Tuning an antibody against an Immunity protein 40 domain

The target is an Immunity protein 40 domain-containing protein from Moraxellaceae, and the sequence used here may be just one domain of it. The site spans strands, loops and a helical stretch, mixing aromatic and aliphatic side chains with charged ones.

Target sequence: MPIELIQDFFVLCNDEKILILGGDIYEKLQDGQFVATYDNWYYEGYNFSESIEMANIYLNKLNEENLYVSFILNN

The binder is an antibody Fv, starting from these heavy and light variable domains: VH: EVQLVQSGAEVKKPGESLKISCKGSGYTRNNVAIGWVRQMPGKGLEWMGIIKPRDGDTRYSPSFQGQVTISADKSITTAYLQWSSLKASDTAMYYCARNDPGGYFAYWGQGTLVTVSS VL: DIVMTQTPLSSPVTLGQPASISCRSSQSLQRRSGYNGLSWLQQRPGQPPRLLIYDASDRASGVPDRFSGSGAGTDFTLKISRVEAEDVGVYYCMQEYRLPRTFGGGTKVEIK

Co-folded model of the target and the binder:
Amino acid sequence: MPIELIQDFFVLCNDEKILILGGDIYEKLQDGQFVATYDNWYYEGYNFSESIEMANIYLNKLNEENLYVSFILNN
Amino acid sequence: EVQLVQSGAEVKKPGESLKISCKGSGYTRNNVAIGWVRQMPGKGLEWMGIIKPRDGDTRYSPSFQGQVTISADKSITTAYLQWSSLKASDTAMYYCARNDPGGYFAYWGQGTLVTVSS
Amino acid sequence: DIVMTQTPLSSPVTLGQPASISCRSSQSLQRRSGYNGLSWLQQRPGQPPRLLIYDASDRASGVPDRFSGSGAGTDFTLKISRVEAEDVGVYYCMQEYRLPRTFGGGTKVEIK
């Protein structure tokens, strides 16, 4: 998903009490291909609010138009 | 506590193969990325490449592309660095390192000294 | 590839005095958010590298406050306010902006 859309996704995670386990970052190239950047994060805890906060802090550092995130969820 | 434990020092001859390991512990996720760093005797640090053990996705530094193989075992959070035919110039200390949230190398293995001499 | 240039190569320092290490990148490491993909590593003699500073200025866990990082874009500085005997070693900057990751050439800090 585009990084610019993560806030709507976080609202859903909060409402549904979804644990975000981590995610991987991809760059969309000019030709439309996606390549891994090997930027990622993980969350080892069991608190869904804390997991959302960690994801938010991490992803706001990468506020760029061509970046996409693939979340890892536990539900 | 997160730890990276590397396999022991190796003494090899030119032309021999070698596979060294980096085993992670203190975390349950296999979506971390593990990088390999070379340090030649008396020299600085060189980034060799990176792997995501979860899917095996791998990227090499151009200087190391085709020179080594980086691989992982998804079930036990172990990454590997492998040579099919060692050269004397492969004599170095090899470190593995893992990202923390934020994409930086917060955790380092203890290093594996590889000595290649005829 | 982003070239990282470190100065000085060697920094002999009197115990208790400050040390300052410079790192320049061949292109900006700053993202639109304002974060800089620049880390500082310490390698004590006979030991693996250790993370000191990330995002140009943030201290890693367990790092004493005598270590500080500053700078943005292409020009970064690591300072040790009062060098202690345990600070002897080689210091590297590393960029985390793009692959391949690249390091500065290192700065040896030693007590004179």

Binder residues carry H: for the heavy chain or L: for the light chain, and residues without a prefix belong to the target. Numbering runs sequentially along each chain and follows no antibody scheme. Each design makes one swap in the working design, meaning the best so far, and is compared with it. However plausible they look, all the structures and binding effects here are computed, and none is measured.

Design 1. In CDR-L1, L:Arg31 rests against Leu62 and forms a salt bridge with Glu64. Should you expect L:p.Arg31Ser to boost binding?

Result: No, expect a decline. The serine variant cannot be placed on the target with confidence, so its contacts are unknown. A short, neutral side chain presumably lacks both the reach and the charge that arginine offers this acidic loop. Arginine stays.

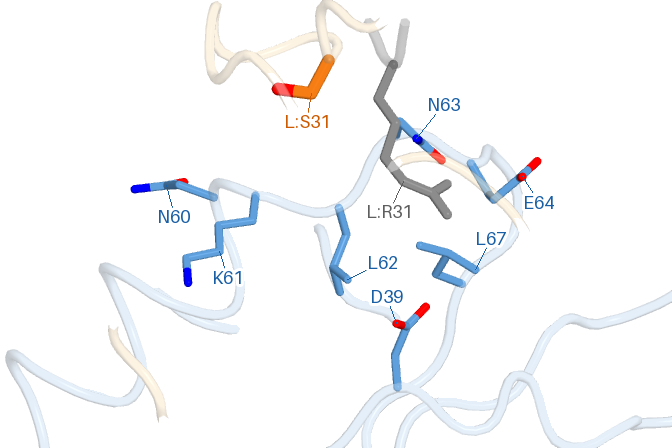
L:p.Arg31Ser is shown with the old side chain in gray, the new one in orange, and target residues, including Leu62 and Glu64, in blue. Each close-up shows one of several predicted models, with close polar atoms joined by dashes; only those that persist from model to model count as bonds in the text.

Design 2. H:Asp57, in CDR-H2, lies against the ring of Tyr38. Does H:p.Asp57Leu confer improved recognition of the target?

Result: No; predicted recognition is unaffected. Leucine meets the same tyrosine, which suggests that this contact needs no negative charge and gains little from a greasier partner. The swap is set aside.

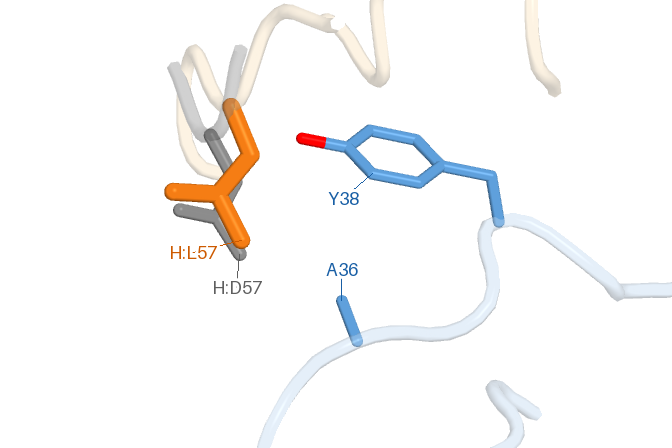
H:p.Asp57Leu is shown with target residues Ala36 and Tyr38.

Design 3. H:Gly102, in CDR-H3, only grazes Asn40 and Tyr58. Is H:p.Gly102Leu expected to increase affinity for the target?

Result: Yes, a large increase is expected, and this becomes the working design. Leucine settles against Met54 on the target helix. Its neighbor H:Pro101 also reaches Met54 and gains a backbone-to-backbone hydrogen bond with Tyr42, while H:Tyr104 gains a hydrogen bond to Lys61. The backbone bond from H:Thr28 to Glu64 and the packing of H:Arg98 against Tyr42 are lost. Glycine is unusually flexible, so replacing it may steady the whole loop, an effect that could matter more than leucine's own hydrophobic contact.

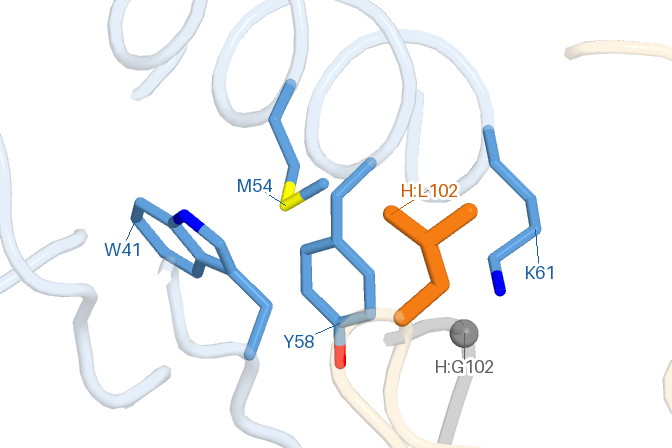
H:p.Gly102Leu is shown with target residues Trp41, Met54, Tyr58 and Lys61.

Design 4. In CDR-H1, H:Asn30 leans on Tyr42. Is the H:p.Asn30Gly variant predicted to strengthen or weaken binding?

Result: Neither; predicted binding stays about the same. Glycine makes no lasting contact, and H:Leu102 slips away from Met54. The asparagine seems to contribute little, perhaps because other residues also cover Tyr42. The working design is unchanged.

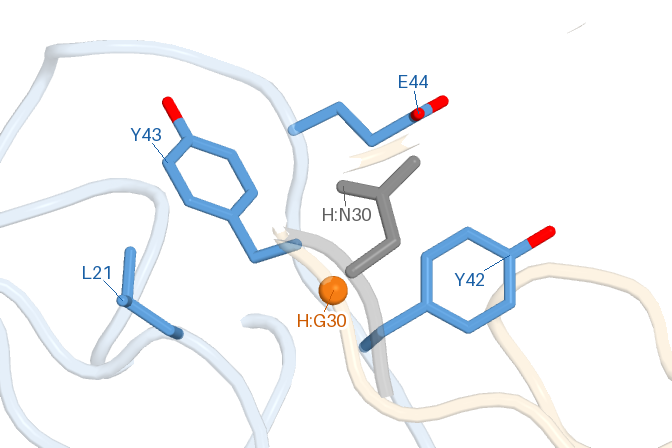
H:p.Asn30Gly is shown with target residues Leu21, Tyr42, Tyr43 and Glu44.

Design 5. H:Ala33, also in CDR-H1, just brushes Asn40. Does the H:p.Ala33Val variant bind more tightly than the working design?

Result: Yes, it is predicted to bind more tightly, and the swap is carried forward. Valine itself only skims Tyr38 and Asn40. Along the loop, however, H:Arg29 now lies against Tyr42 and Glu44 and hydrogen bonds to the Tyr43 backbone, while H:Asn30 leaves Tyr42. A side chain branched close to the backbone may help position CDR-H1, making the benefit largely indirect.

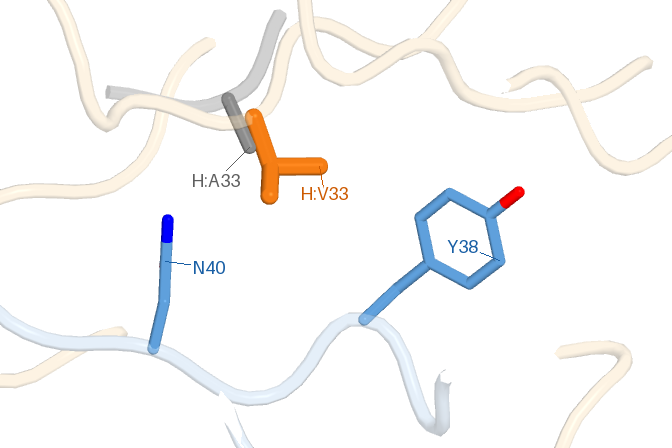
H:p.Ala33Val is shown with target residues Tyr38 and Asn40.

Design 6. In the working design, L:Arg31 stretches along Leu62 and Glu64. Would L:p.Arg31Leu be a gain or a loss for binding?

Result: A large predicted loss, so arginine stays. Leucine makes only glancing contact with the stretch from Lys61 to Glu64, and H:Arg29 loses the contacts it gains in design 5. With both serine and leucine falling short, the likely requirement is a long, positively charged side chain beside Glu64.

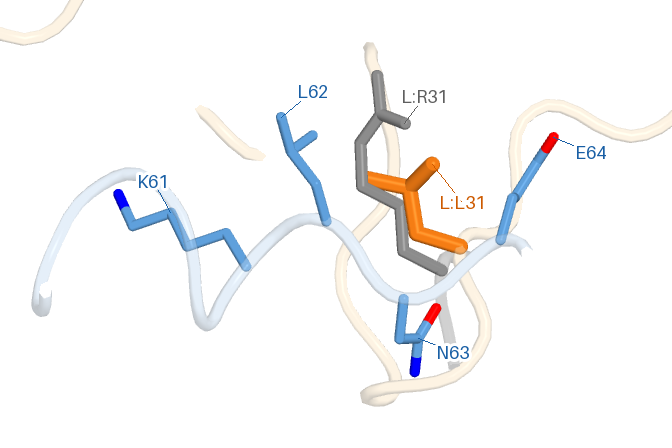
L:p.Arg31Leu is shown with target residues Lys61, Leu62, Asn63 and Glu64.

Design 7. L:Tyr97, in CDR-L3, has only faint contact with Glu64. Should you expect L:p.Tyr97Phe to boost binding?

Result: No, expect no change. Phenylalanine keeps the ring, drops the hydroxyl and has no consistent contact with the target. The hydroxyl apparently does little at this interface. The swap is not kept.

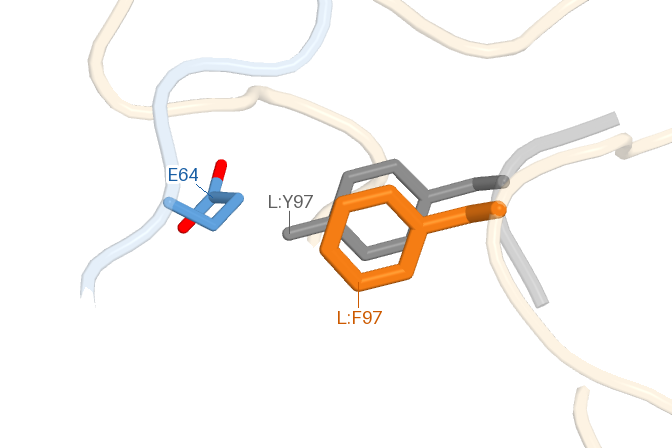
L:p.Tyr97Phe is shown with target residue Glu64.

Design 8. L:Tyr35, in CDR-L1, sits against Lys61. Does L:p.Tyr35Phe confer improved recognition of the target?

Result: No; modelled recognition is unaffected. Phenylalanine sits against Lys61 too, so the aromatic ring, a suitable partner for lysine's long chain, probably supplies the contact. Tyrosine remains.

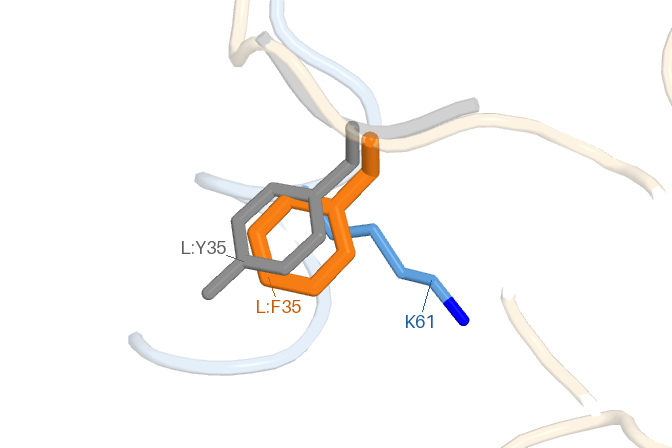
L:p.Tyr35Phe is shown with target residue Lys61.

Design 9. In CDR-H3, H:Pro101 nestles against Tyr42 and Met54, and its backbone hydrogen bonds to that of Tyr42. Is H:p.Pro101Ile expected to increase affinity?

Result: No; a decrease is expected. Isoleucine keeps those contacts, but others drop away: H:Val32 with Tyr42, H:Leu102 with Tyr58, and L:Arg31 with Glu64. Proline's ring restricts the backbone and may hold a loop shape that hydrophobic bulk alone cannot maintain. Proline stays.

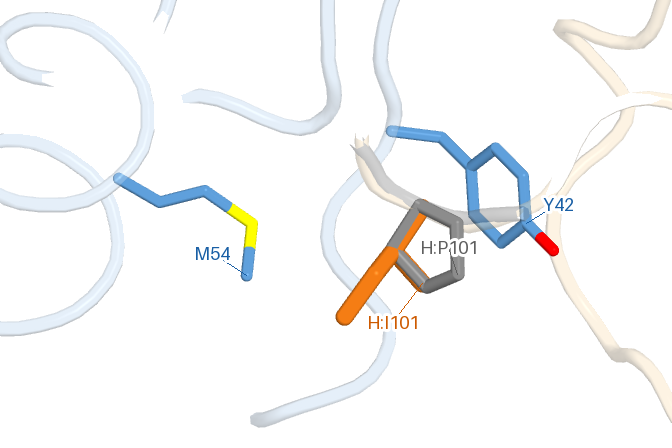
H:p.Pro101Ile is shown with target residues Tyr42 and Met54.

Design 10. H:Val33 lies just within reach of Tyr38 and Asn40. Is the H:p.Val33Ile variant predicted to strengthen or weaken binding?

Result: Neither; predicted binding holds about level. Isoleucine meets both residues more fully, and L:Arg101 gains a hydrogen bond to the Tyr38 backbone, while L:Arg32 loses its packing against Glu65. Both side chains branch at the same point and may support the loop equally well. Valine is retained.

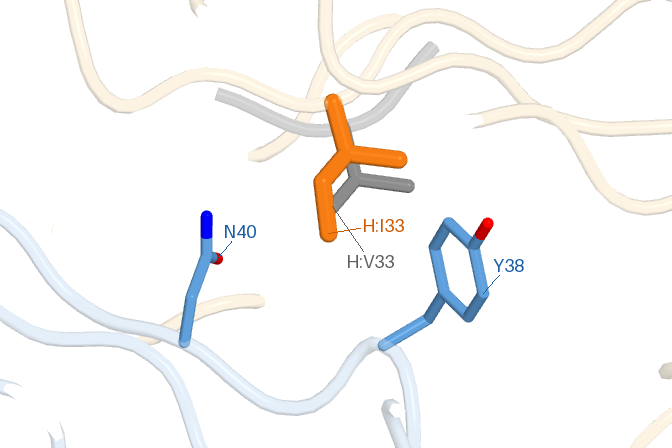
H:p.Val33Ile is shown with target residues Tyr38 and Asn40.

Design 11. H:Asn31, in CDR-H1, touches Ile72 and hydrogen bonds to the Trp41 backbone, while its own backbone bonds to Asn40. Does the H:p.Asn31Leu variant bind more tightly than the working design?

Result: No, computed binding is essentially unchanged. Leucine keeps the bond to Asn40, gives up the one to Trp41, and tucks against Leu21, Tyr42 and Ile72. Elsewhere, L:Leu99 reaches Thr37, while H:Arg29 leaves Tyr42 and H:Leu102 leaves Tyr58. This looks like an even trade of polar bonding for hydrophobic contact, and asparagine stays.

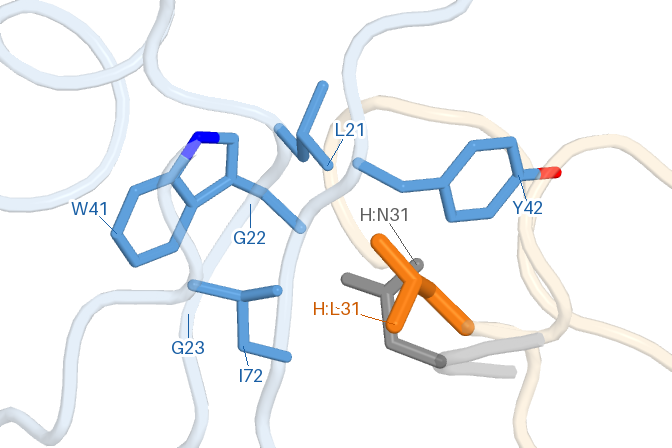
H:p.Asn31Leu is shown with target residues including Leu21, Trp41, Tyr42 and Ile72.

Design 12. At the base of CDR-H3, H:Arg98 hydrogen bonds to Tyr42. Would H:p.Arg98Ile be a gain or a loss for binding?

Result: Neither one, by prediction. Isoleucine has no stable contact with the target, so the arginine's bond seems dispensable, perhaps because water can satisfy the tyrosine about as well. The swap is left out.

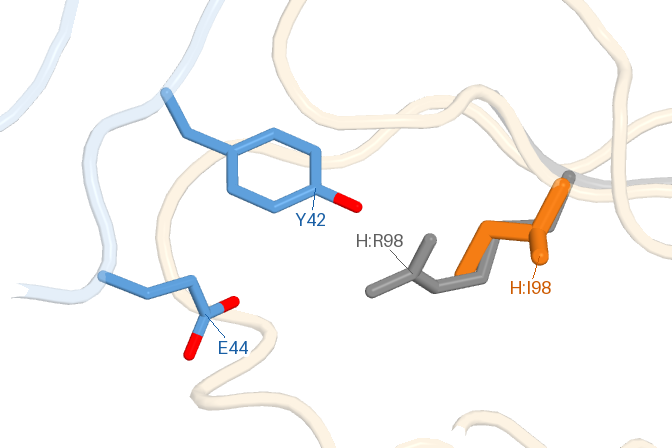
H:p.Arg98Ile is shown with target residues Tyr42 and Glu44.

Design 13. H:Asp100, in CDR-H3, makes marginal contact with Tyr42. Should you expect H:p.Asp100Asn to boost binding?

Result: No, expect no change. Asparagine touches Tyr42 just as lightly, and H:Leu102 loses contact with Tyr58. Although the target is acidic overall, removing a negative charge at this spot appears to matter little. Aspartate remains.

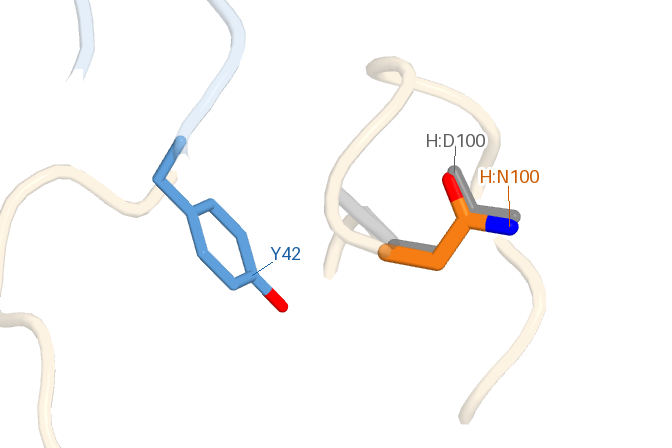
H:p.Asp100Asn is shown with target residue Tyr42.

Design 14. Further along CDR-H3, H:Tyr104 hydrogen bonds to Lys61. Does H:p.Tyr104Glu confer improved recognition of the target?

Result: Yes, predicted recognition improves, and the swap joins the working design. Glutamate forms a salt bridge with Lys61, which gives up its bridge to L:Asp55. H:Val33 closes on Tyr38, H:Asn99 hydrogen bonds to the Asn40 backbone, and the backbone of H:Val32 replaces that of H:Asn31 in bonding to Asn40. A well-placed opposite charge plausibly suits the lysine better than a neutral hydroxyl, though the rearrangement around Asn40 may also contribute.

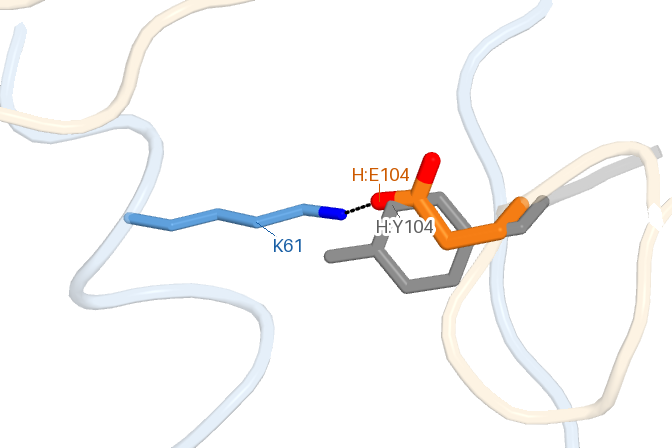
H:p.Tyr104Glu is shown with target residue Lys61.

Design 15. H:Tyr107, at the end of CDR-H3, scarcely reaches Tyr42. Is H:p.Tyr107Phe expected to increase affinity?

Result: No; no change is expected. Phenylalanine is equally peripheral, although the H:Asn99 backbone picks up a hydrogen bond to Tyr42. The hydroxyl at this position seems unimportant, and the swap is not adopted.

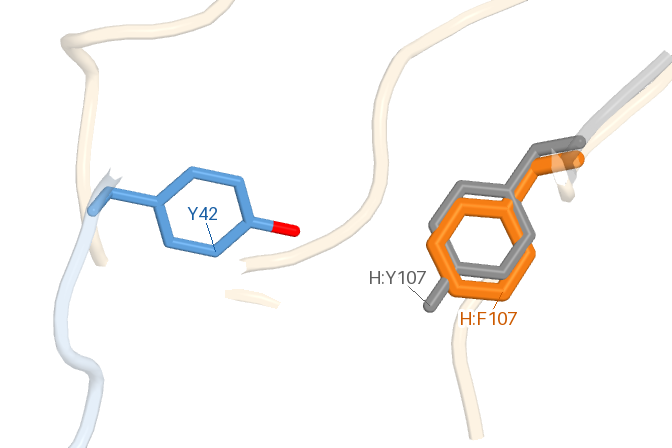
H:p.Tyr107Phe is shown with target residue Tyr42.

Design 16. H:Ile50, in CDR-H2, presses against Tyr38. Is the H:p.Ile50Tyr variant predicted to strengthen or weaken binding?

Result: Predicted to weaken it greatly. The new ring still meets Tyr38, but H:Asp55 comes close to the like-charged Asp24. H:Arg29 loses its hold on Tyr42 and Tyr43, and H:Val32 loses its bond to Asn40. New links from H:Asn31 to Asn40 and from L:Arg31 to Asp39 do not appear to compensate. The bulky ring probably crowds Tyr38 and shifts how the antibody sits. Isoleucine stays.

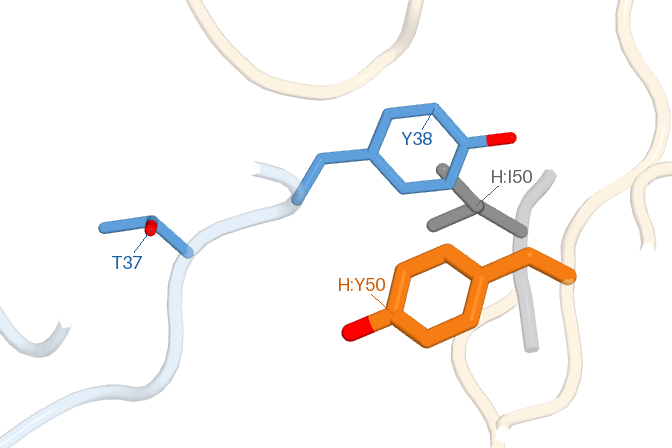
H:p.Ile50Tyr is shown with target residues Thr37 and Tyr38.

Design 17. H:Leu102 now rests on Met54 and Ile57, and its backbone hydrogen bonds to Lys61. Does the H:p.Leu102Val variant bind more tightly than the working design?

Result: No, predicted binding is essentially unchanged. Valine has no persistent target contact, H:Pro101 loses Met54 and its backbone bond with Tyr42, and the H:Glu104 salt bridge disappears. In exchange, H:Asp100 meets Tyr42, while H:Pro101 meets Trp41 and bonds to Lys61. The loop seems to find a comparable fit, consistent with the idea that replacing glycine matters more than any particular leucine contact. Leucine is retained.

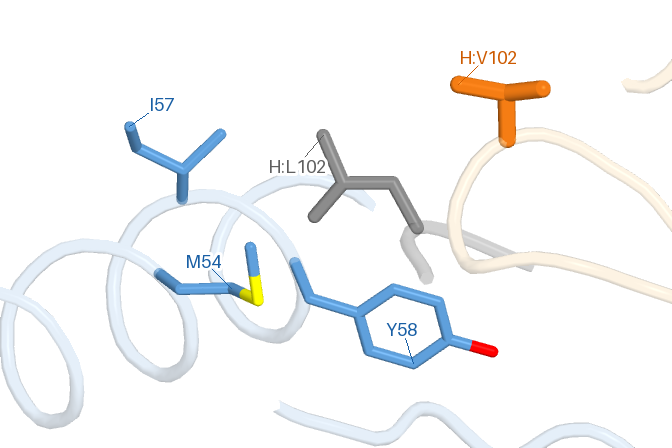
H:p.Leu102Val is shown with target residues Met54, Ile57 and Tyr58.

Design 18. H:Val33 now sits against Tyr38. Would H:p.Val33Pro be a gain or a loss for binding?

Result: A large predicted loss. Proline contacts Tyr38 and Asn40, H:Asn31 regains its backbone bond to Asn40, and H:Pro101 reaches Trp41. However, H:Arg29 loses its packing and backbone bond with Glu44, along with its hydrogen bond to the Gly45 backbone. Proline lacks an amide hydrogen and restricts backbone angles, so it may distort the loop that valine and isoleucine support. Valine stays.

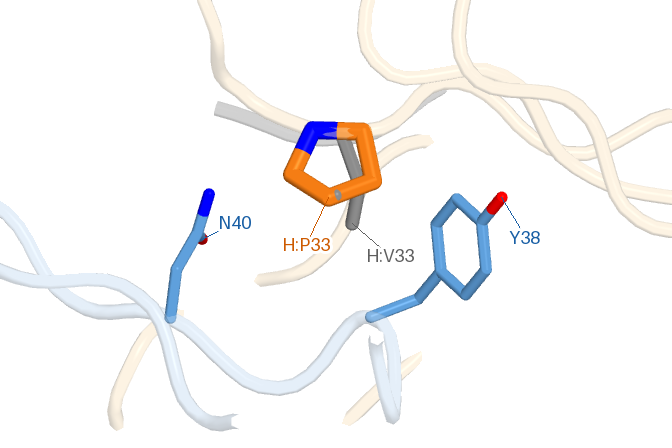
H:p.Val33Pro is shown with target residues Tyr38 and Asn40.

The best overall is design 14, carrying H:p.Ala33Val + H:p.Gly102Leu + H:p.Tyr104Glu. It is predicted to bind far better than the starting design, and its interface is modelled with confidence.

Final sequence: VH: EVQLVQSGAEVKKPGESLKISCKGSGYTRNNVVIGWVRQMPGKGLEWMGIIKPRDGDTRYSPSFQGQVTISADKSITTAYLQWSSLKASDTAMYYCARNDPLGEFAYWGQGTLVTVSS VL: DIVMTQTPLSSPVTLGQPASISCRSSQSLQRRSGYNGLSWLQQRPGQPPRLLIYDASDRASGVPDRFSGSGAGTDFTLKISRVEAEDVGVYYCMQEYRLPRTFGGGTKVEIK

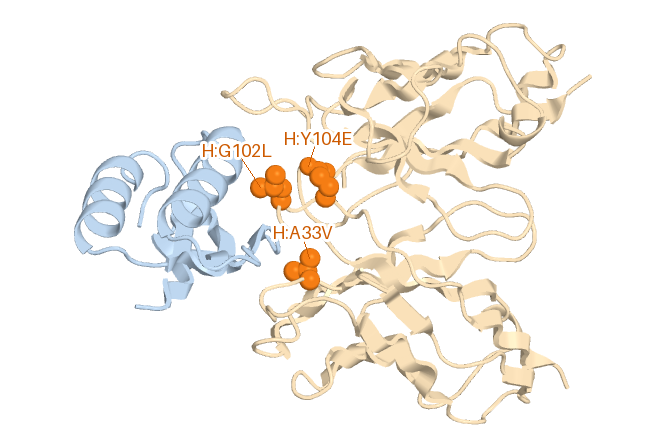
The whole final complex is shown with the target in pale blue, the binder in pale orange, and the side chains that differ from the start as orange spheres.

What, then, does this target want from a binder? Along the target helix, the predictions favor a CDR-H3 with proline at H:101 against Tyr42 and Met54, leucine or valine in place of glycine at H:102, and glutamate at H:104 facing Lys61. Nearby, they favor an aromatic ring at L:35 and a long, positive arginine at L:31 beside Leu62 and Glu64. Around Tyr38, they favor moderate, branched hydrophobic side chains: valine or isoleucine at H:33 and isoleucine at H:50. The reach of H:Arg29 across Tyr42 to Gly45 is also worth preserving, since part of it vanishes in every large predicted loss, although no swap tests it directly.

The predictions are indifferent to the swaps tried at H:30, H:31, H:57, H:98, H:100, H:107 and L:97. They argue against serine or leucine at L:31, isoleucine at H:101, tyrosine at H:50 and proline at H:33. The last three all keep their local contacts while others fall away, so judge each side chain by how the whole modelled interface responds.